The target is the endoribonuclease YbeY from Deferribacter, or possibly one domain of it. The site spans a helical stretch from Glu53 to Phe61, strands bearing Leu10, Glu43, Ser45, Phe73 and Asp87, and loops bearing Lys14, Met75, Asp77, Asp82 and Ile84.

Target sequence: MSNKIKLNILINKKNPVQVSDDFFYKVSELVFEQINYPLSEAEISLLLTNSEEIKILNKNFRDKDYPTDVLSFPMNDECLEDSILGDIVINLDKVEEYSKENDIPYERELAFLYIHGLLHLLGYDHEINEEEEKIMFDLQEDILKKAINQGVCG

The starting design, a helical minibinder of 79 residues: MSERERREEMRTRFLGLLRIMPDPGLIARLAVKEAIEEGDREALEFVRRTYEAHRERPELIDFYVEKVMDRLERKLEEL

Computed backbone of the complex, before any changes:
């Protein structure tokens, strides 16, 4: 049996993004492969937005009145009960800003934030302790490296 | 804060966000998630009734919202 996963991403583009929808599917597949995702299906909601909109969400759901770069809203708490993983919200203004300030490809920064958000939906959390922090960041680095090597991002 | 006060705060925040957010589908999904986390039957039934009342809005009716509502129904059965 192949390890194919039926993935559905509901992509809501409030702002223009410099990648096709297929970009997110390819990155998600790398994430699922890396962690040996255990289900046969996955559903993700992705909101590609701007600083003004993400600030509203950050204030109302995190009590932080500033624009952040990514927010994740997991549907599963400690274990994967079903294929509905949750929502990822990415601030495309921050992707562009960080890309320019650090001279890195736009697609690489976008992939980094998406990987970060998706790992959170899958139950990884870098704020628990140093061991969990290392696990999550090592995964992010490995997955991003694969994405670069496969030409998914630059 | 009493459970009634908490439910009223959640309702007010949910309805307020629906007026100002350009993606009311996201807000609906977050309200369901929050009601599930509360584990309170009355909160869950409020969210269900609110969703059903706005069901004809296209941005609230998609495969992801329906699956999230299925999870809400399962949680209600557990209570």
């Amino acid at each position: 049996m192949s390890n194919k996963i039926k993935l559905n991403i509901l992509i809501n583009k409030k702002n223009p993004v410099q990648v096709s929808d297929d970009f997110f599917y390819k990155v998600s597949e790398l994430v699922f492969e890396q962690i040996n995702y255990p289900l046969s299906e996955a559903e993700i909601s992705l909101l590609l937005t701007n600083s003004e909109e993400i600030k509203i969400l950050n204030k109302n759901f995190r009590d932080k009145d500033y624009p952040t770069d990514v927010l994740s809203f997991p549907m599963n708490d400690e274990c994967l009960e079903d294929s509905i993983l949750g929502d990822i919200v990415i601030n495309l203004d921050k992707v562009e800003e960080y890309s320019k300030e650090n001279d890195i490809p736009y697609e690489r920064e976008l992939a980094f934030l998406y990987i970060h958000g998706l790992l959170h939906l899958l139950g990884y959390d870098h704020e628990i302790n140093e061991e969990e922090e290392k696990i999550m960041f090592d995964l992010q680095e490995d997955i991003l490296k694969k994405a670069i090597n496969q030409g998914v991002c630059g | 804060m009493s459970e009634r006060e908490r439910r009223e705060e959640m309702r007010t925040r949910f309805l307020g966000l629906l007026r100002i957010m350009p993606d009311p589908g996201l807000i609906a999904r977050l309200a369901v998630k929050e009601a599930i986390e509360e584990g309170d039957r009355e909160a869950l039934e409020f969210v269900r009734r609110t969703y059903e009342a706005h069901r004809e809005r296209p941005e609230l009716i998609d495969f992801y919202v329906e699956k999230v509502m299925d999870r809400l129904e399962r949680k209600l059965e557990e209570l």

Nothing here is tested at the bench: all structures and effects on binding are computed. Each step makes replacements in the best design so far, initially the starting design, and is compared with it. Replaced residues are always the binder's, and the partners they touch are the target's.

Problem 1. A31H changes binder Ala31, in helix 2, which has no steady contact with the target. Is it predicted to compromise recognition?

Solution. No, predicted recognition is about the same. The histidine also finds no steady partner, which probably explains the indifference. The starting design stays.

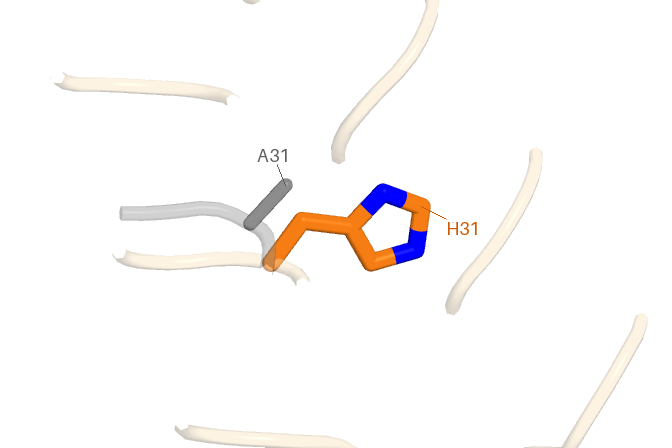
A31H, with no target residue near enough to draw; in close-ups the old side chain is gray, the new one orange and target residues blue. Each close-up shows one of several predicted models, with close polar atoms joined by dashes; only those that persist from model to model count as bonds in the text.

Problem 2. In helix 2, Leu30 packs on target Phe61 and Phe73, and Lys33 hydrogen-bonds to the Pro74 backbone. In helix 4, Phe63 touches Asn8 and Glu43, and Tyr64 lies on Glu43, Ser45 and Ile84. Would switching to L30R/K33P/F63M/Y64L improve predicted binding?

Solution. No, it is a setback, with no reliable placement on the target. A charge against aromatic rings and a proline within a helix are both plausible causes, though neither is isolated.

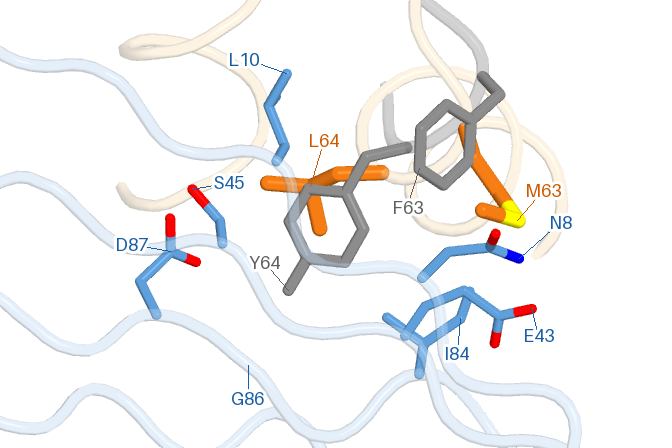
Y64L and F63M laid onto the earlier pose, near target Asn8, Glu43, Ser45 and Ile84.

Problem 3. Leu26, in helix 2, rests against target Leu57 and Asp87. Is predicted binding preserved, improved or reduced following L26A?

Solution. Reduced, and the model cannot settle the complex. This lone replacement suggests that leucine fills space beside target Leu57 that alanine's methyl group leaves empty.

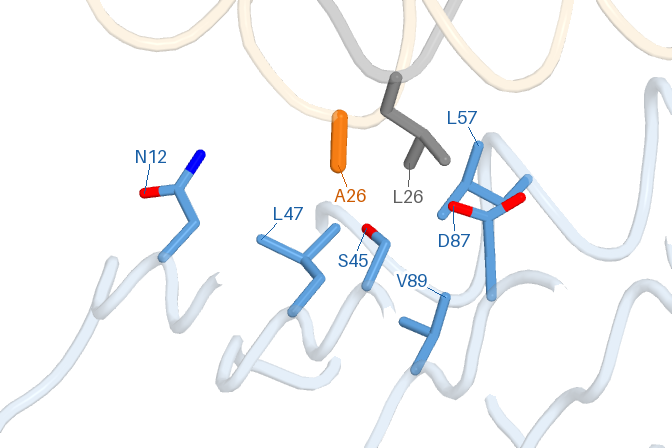
L26A among target Leu47, Leu57, Asp87 and Val89.

Problem 4. Arg29, in helix 2, hydrogen-bonds to target Ser45 and forms a salt bridge with Asp87. Does R29W confer improved recognition in the model?

Solution. No, predicted recognition worsens, and the binder's position becomes uncertain. Tryptophan is bulky and uncharged, so it probably leaves the target's Asp87 without a suitable partner.

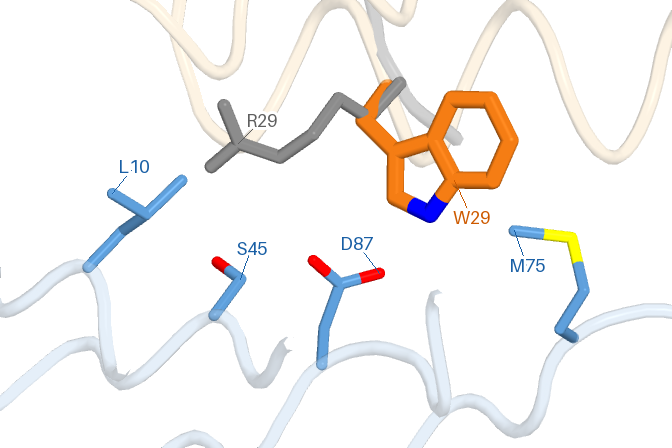
R29W beside target Ser45 and Asp87.

Problem 5. Loop residue Pro22 touches target Lys14 and Glu53, Leu26 packs on Leu57, Arg29 pairs with Asp87, and Arg74 in helix 4 pairs with Asp82. Claim: P22D/L26K/R29K/R74Q is a better predicted binder. Agree or disagree?

Solution. Disagree; it is predicted to bind worse, with no dependable arrangement. Losing the binder's Leu26 may suffice, as in step 3, so this says little about whether lysine could serve at position 29.

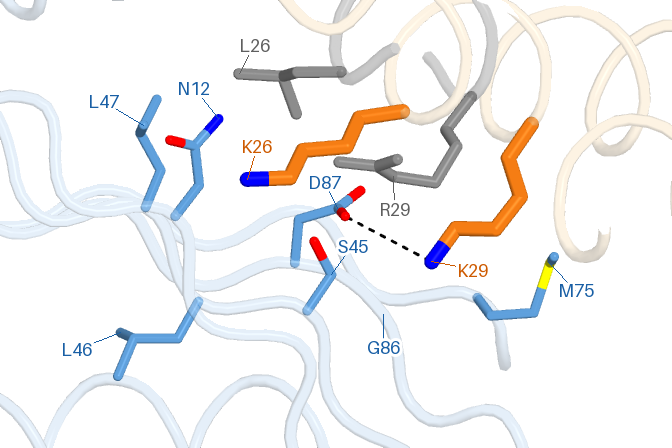
L26K and R29K near target Ser45, Leu47 and Asp87.

Problem 6. In helix 1, Leu17 packs on target Asn60 and Phe61, while Ile20 only grazes Ile56. Is L17I/I20Y expected to compromise recognition?

Solution. Yes, predicted recognition is compromised, and no convincing complex emerges. Isoleucine branches closer to the backbone and may fit Phe61 less well, or the tyrosine may crowd the target's helix.

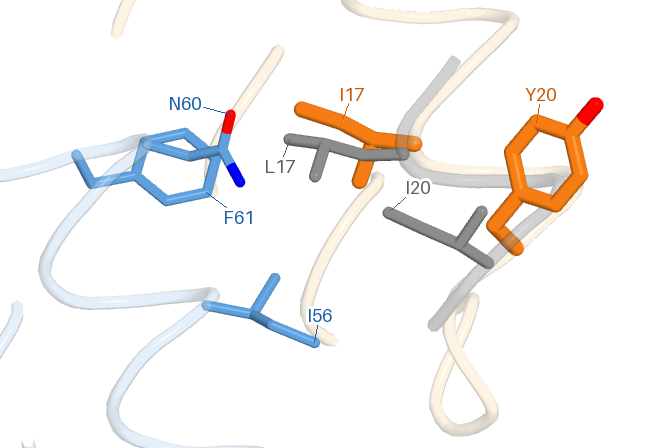
L17I and I20Y facing target Ile56, Asn60 and Phe61.

Problem 7. Arg7, in helix 1, has no steady partner. Pro22 touches target Lys14, Phe63 touches Asn8 and Glu43, and Arg71 in helix 4 hydrogen-bonds to the Met75 backbone. Would adopting R7Y/P22G/F63R/R71F improve predicted binding?

Solution. No, it is a setback, and the docking is unresolved. Glycine may loosen the binder's loop, and phenylalanine cannot donate the side-chain hydrogen bond, but the blame cannot be divided.

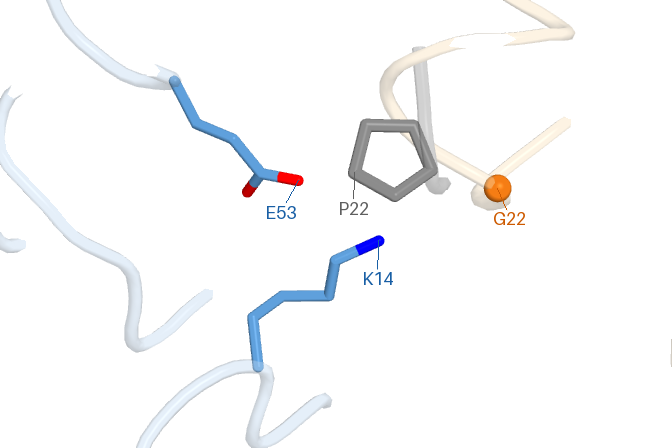
P22G beside target Lys14 and Glu53.

Problem 8. Leu17 lies on target Asn60 and Phe61, and Val68 in helix 4 on Met75 and Ile84. Following L17M/V68A, is predicted binding preserved, improved or reduced?

Solution. Reduced, with no trustworthy pose. Methionine is more flexible than leucine and alanine is smaller than valine, so either could weaken the hydrophobic packing.

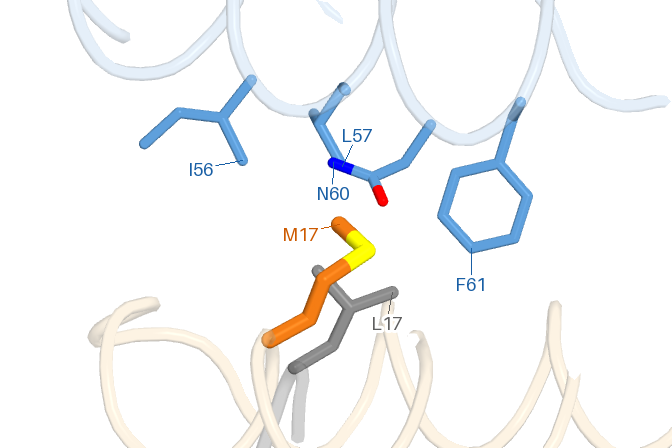
L17M near target Leu57, Asn60 and Phe61.

Problem 9. Leu17 touches target Phe61, Lys33 lies along Pro74 and Met75, Glu37 in helix 2 sits near the like-charged Asp77, and Arg74 pairs with Asp82. Does L17Y/K33Y/E37T/R74K confer better predicted recognition?

Solution. No, it worsens, and the model is unsure where the binder sits. Any relief of repulsion from target Asp77 is apparently outweighed, perhaps by the bulky tyrosines.

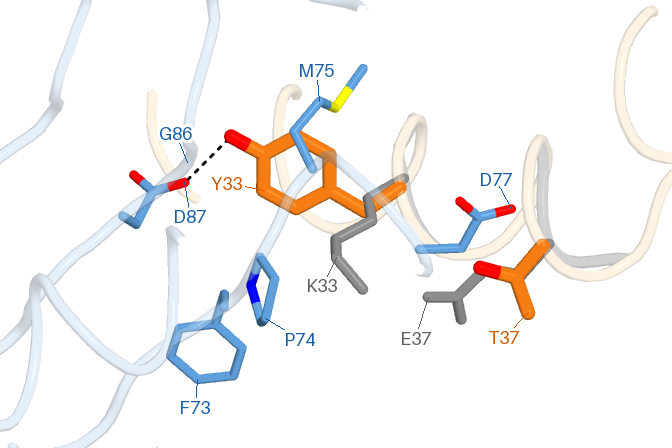
K33Y and E37T near target Pro74, Met75 and Asp77.

Problem 10. Pro22 touches target Lys14 and Glu53. Phe63, Tyr64 and Val68 together cover Asn8, Glu43, Ser45, Met75 and Ile84. Claim: P22Q/F63L/Y64Q/V68L binds better in the model. Agree or disagree?

Solution. Disagree; it is predicted to be about equal. Binder Gln22 keeps the backbone hydrogen bond to Lys14, Leu63 touches Ile84, Gln64 hydrogen-bonds to Ser45, and Leu68 packs on Met75. Binder Arg29 loses its bond to Ser45, while Lys67 gains a salt bridge with Asp82. Gains and losses seem to balance, and the starting design stays.

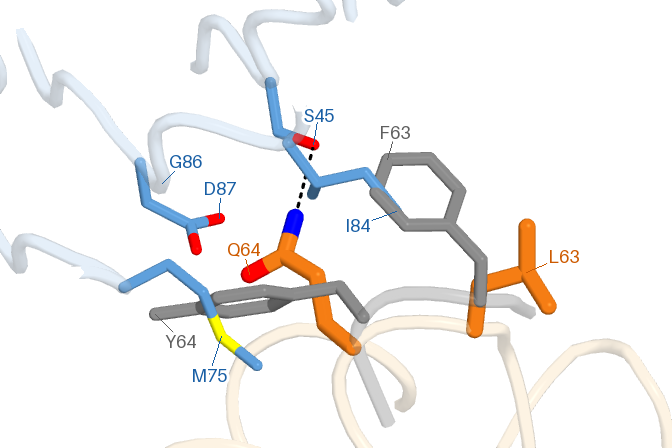
Y64Q and F63L, the old binder laid onto the new pose, near target Ser45, Met75 and Ile84.

Problem 11. Pro22 sits against target Lys14 and Glu53, and Phe63 against Asn8 and Glu43. Does P22A/F63W compromise predicted recognition?

Solution. No, it improves, and this becomes the best design so far. Binder Ala22 hydrogen-bonds through its backbone to Glu53 as well as Lys14. Trp63 extends to Leu10, and its neighbor Tyr64 gains a hydrogen bond to the Glu43 backbone. The larger ring plausibly covers the target's strands better, and alanine offers a backbone NH that proline lacks; either could contribute.

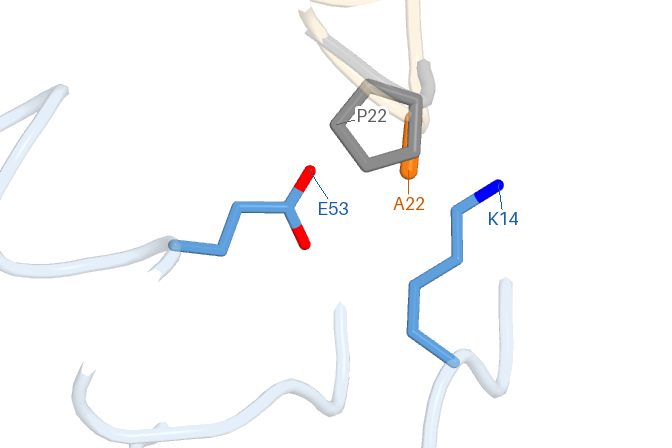
P22A beside target Lys14 and Glu53.

Problem 12. Arg29 engages target Ser45 and Asp87, and Leu30 packs on Phe61 and Phe73. Would swapping the best design so far for R29E/L30R improve predicted binding?

Solution. No, it is a large setback, leaving no credible pose. Glutamate would face the like charge of target Asp87, and arginine would bring a charge into an aromatic patch. Both probably hurt.

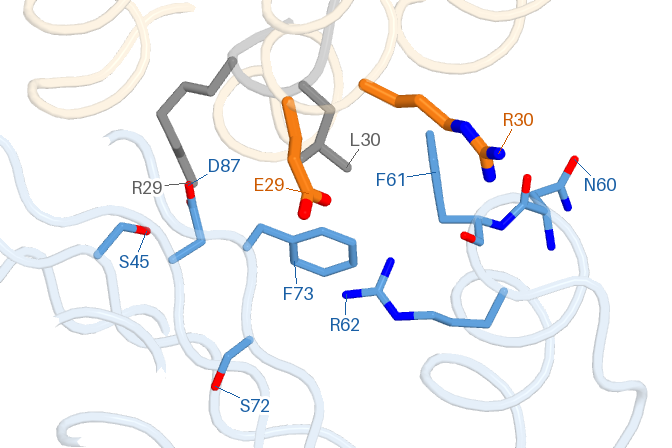
L30R and R29E laid onto the earlier pose, near target Ser45, Phe61, Phe73 and Asp87.

Problem 13. Arg71 packs on target Met75 and hydrogen-bonds to its backbone. Is modelled binding preserved, improved or reduced following R71K?

Solution. Preserved. Lysine still lies on Met75 but exchanges the hydrogen bond for a salt bridge with Asp82, apparently an even trade. The step 11 design stays.

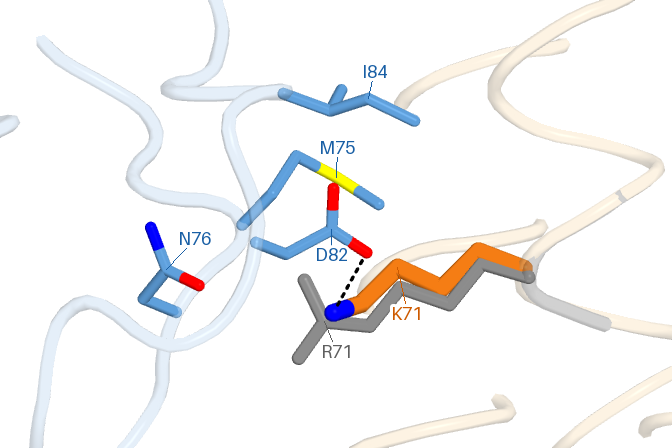
R71K near target Met75, Asp82 and Ile84.

Problem 14. Loop residue Met21 packs on target Glu53, Ile56 and Leu57. Does M21F confer improved recognition in the model?

Solution. No; predicted recognition is essentially unaffected. The ring reaches target Leu47 and leaves Ile56, suggesting that either hydrophobic side chain can fill this spot. Methionine stays.

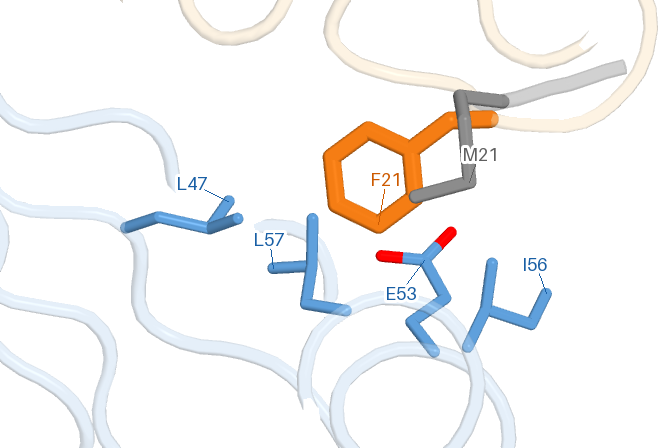
M21F among target Leu47, Glu53, Ile56 and Leu57.

Problem 15. Gly16, in helix 1, has no steady partner. Lys33 lies on target Pro74 and Met75, Glu37 is near Asp77, and Arg71 contacts Met75. Claim: G16N/K33R/E37R/R71K is a better predicted binder. Agree or disagree?

Solution. Agree, it is predicted to bind better, and all four replacements carry forward. Binder Arg33 adds packing on Phe73, Arg37 forms a salt bridge with Asp77, and Lys71 reaches Asp82 and Ile84. Asn16 has no steady contact, but nearby Arg13 now engages target Asn60. Turning repulsion into attraction at Asp77 is an appealing explanation, though not isolated; R71K alone was neutral.

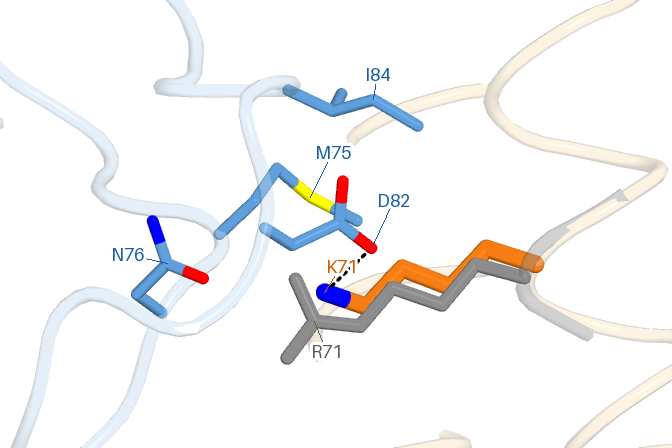
R71K beside target Met75, Asp82 and Ile84.

Problem 16. Arg13, in helix 1, packs on target Asn60 and hydrogen-bonds to its backbone, while Leu30 touches Phe61 and Phe73. Is R13N/L30I predicted to compromise recognition?

Solution. No, it is about the same. Binder Asn13 still hydrogen-bonds to Asn60, and Ile30 keeps both aromatic partners, probably because its size and hydrophobicity match leucine's. The step 15 design stays.

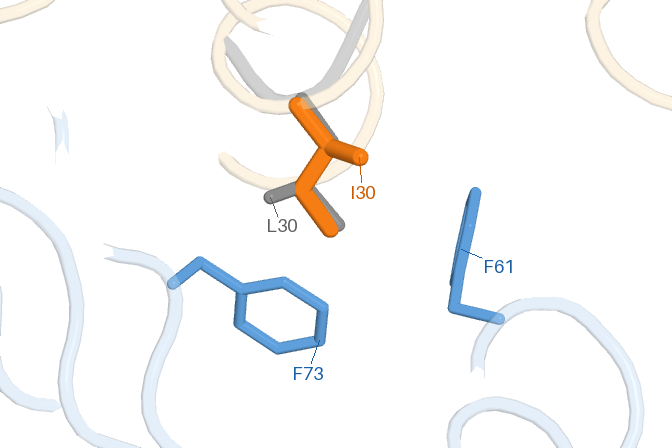
L30I against target Phe61 and Phe73.

Problem 17. Leu17 and Leu30 both touch target Phe61, with the former also on Asn60 and the latter on Phe73. Would moving to L17M/L30W improve predicted binding?

Solution. No, it is a large setback. Binder Met17 keeps its partners, but Trp30 loses Phe73, and Arg13, Phe14 and Met21 each lose some packing on the target's helix. Tryptophan may be too large here, although L17M also appeared in the unfavorable step 8 and may share the blame.

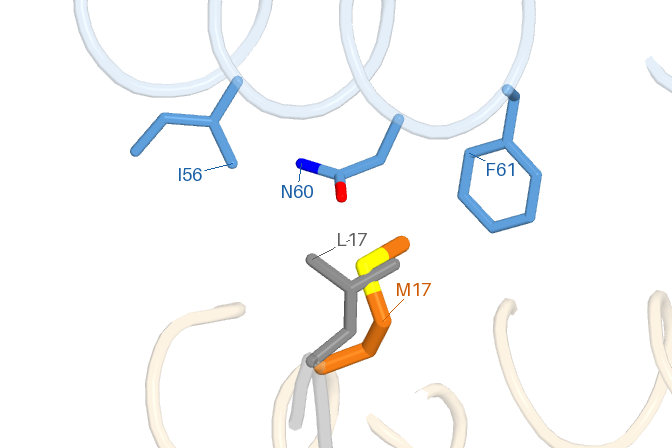
L17M near target Ile56, Asn60 and Phe61.

Problem 18. Ala31 still has no steady target contact. With the replacements from steps 11 and 15 in place, is predicted binding preserved, improved or reduced following A31H?

Solution. Improved, and the histidine is kept. It has no steady partner itself, although binder Asp23 gains packing on Leu47 and Arg37 a hydrogen bond to the Pro74 backbone. The contacts do not clearly explain the gain. Comparison with step 1 suggests that the effect depends on the surrounding sequence.

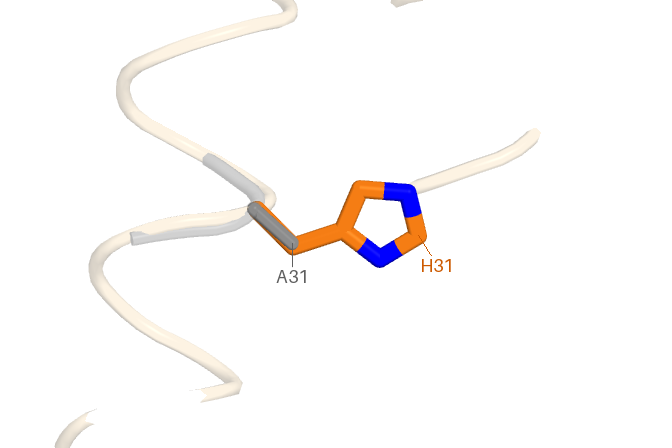
A31H, with no target residue close enough to draw.

Problem 19. Ala22 hydrogen-bonds through its backbone to target Lys14 and Glu53, while Ala28 in helix 2 has no steady partner. Does A22P/A28L confer improved predicted recognition?

Solution. Yes, it improves, and both are kept. The restored Pro22 keeps the Lys14 bond and packs on Glu53, so the hydrogen bond to Glu53 seems dispensable. Leu28 has no steady target contact, but binder Arg13 and His31 now touch Phe61, and Arg37 bonds to the Asn76 backbone. Proline may stiffen the loop, or leucine may adjust the binder's own packing.

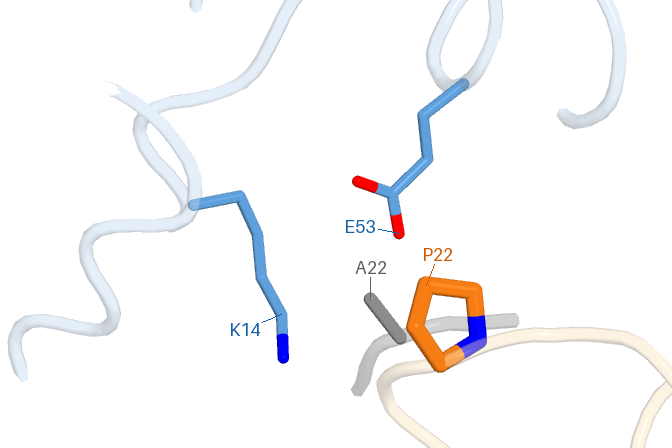
A22P beside target Lys14 and Glu53.

The step 19 design is the best overall. It carries G16N/A28L/A31H/K33R/E37R/F63W/R71K and is predicted to bind far better than the start, with a confidently modelled interface.

Final sequence: MSERERREEMRTRFLNLLRIMPDPGLILRLHVREAIREGDREALEFVRRTYEAHRERPELIDWYVEKVMDKLERKLEEL

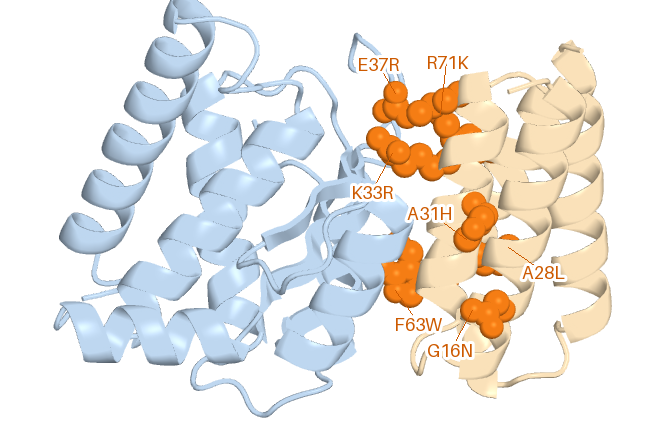
The final complex, with the target pale blue, the binder pale orange, and side chains that differ from the start as orange spheres.

The predictions favor a binder that covers the target's Leu57, Phe61 and Phe73 with well-fitted hydrophobic side chains: leucine at binder positions 17 and 26, leucine or isoleucine at 30, and methionine or phenylalanine at 21. On the strands, the best design places Trp63 over target Asn8 and Leu10, and Tyr64 along Glu43 and Ser45, although smaller residues are tolerated in one combination. Binder Val68 covers Met75.

Around this packing, they favor positive charges facing the target's acids: binder Arg29 at Asp87, Arg37 at Asp77, and Lys71 and Arg74 at Asp82. Binder Arg33 and Arg13 add hydrogen bonds to the target backbone at Pro74 and Asn60.

They argue most directly against shrinking binder Leu26 or putting tryptophan in place of Arg29. With less certainty, because these replacements came in groups, they also disfavor an acid at 29, arginine or tryptophan at 30, proline at 33, and replacing Leu17.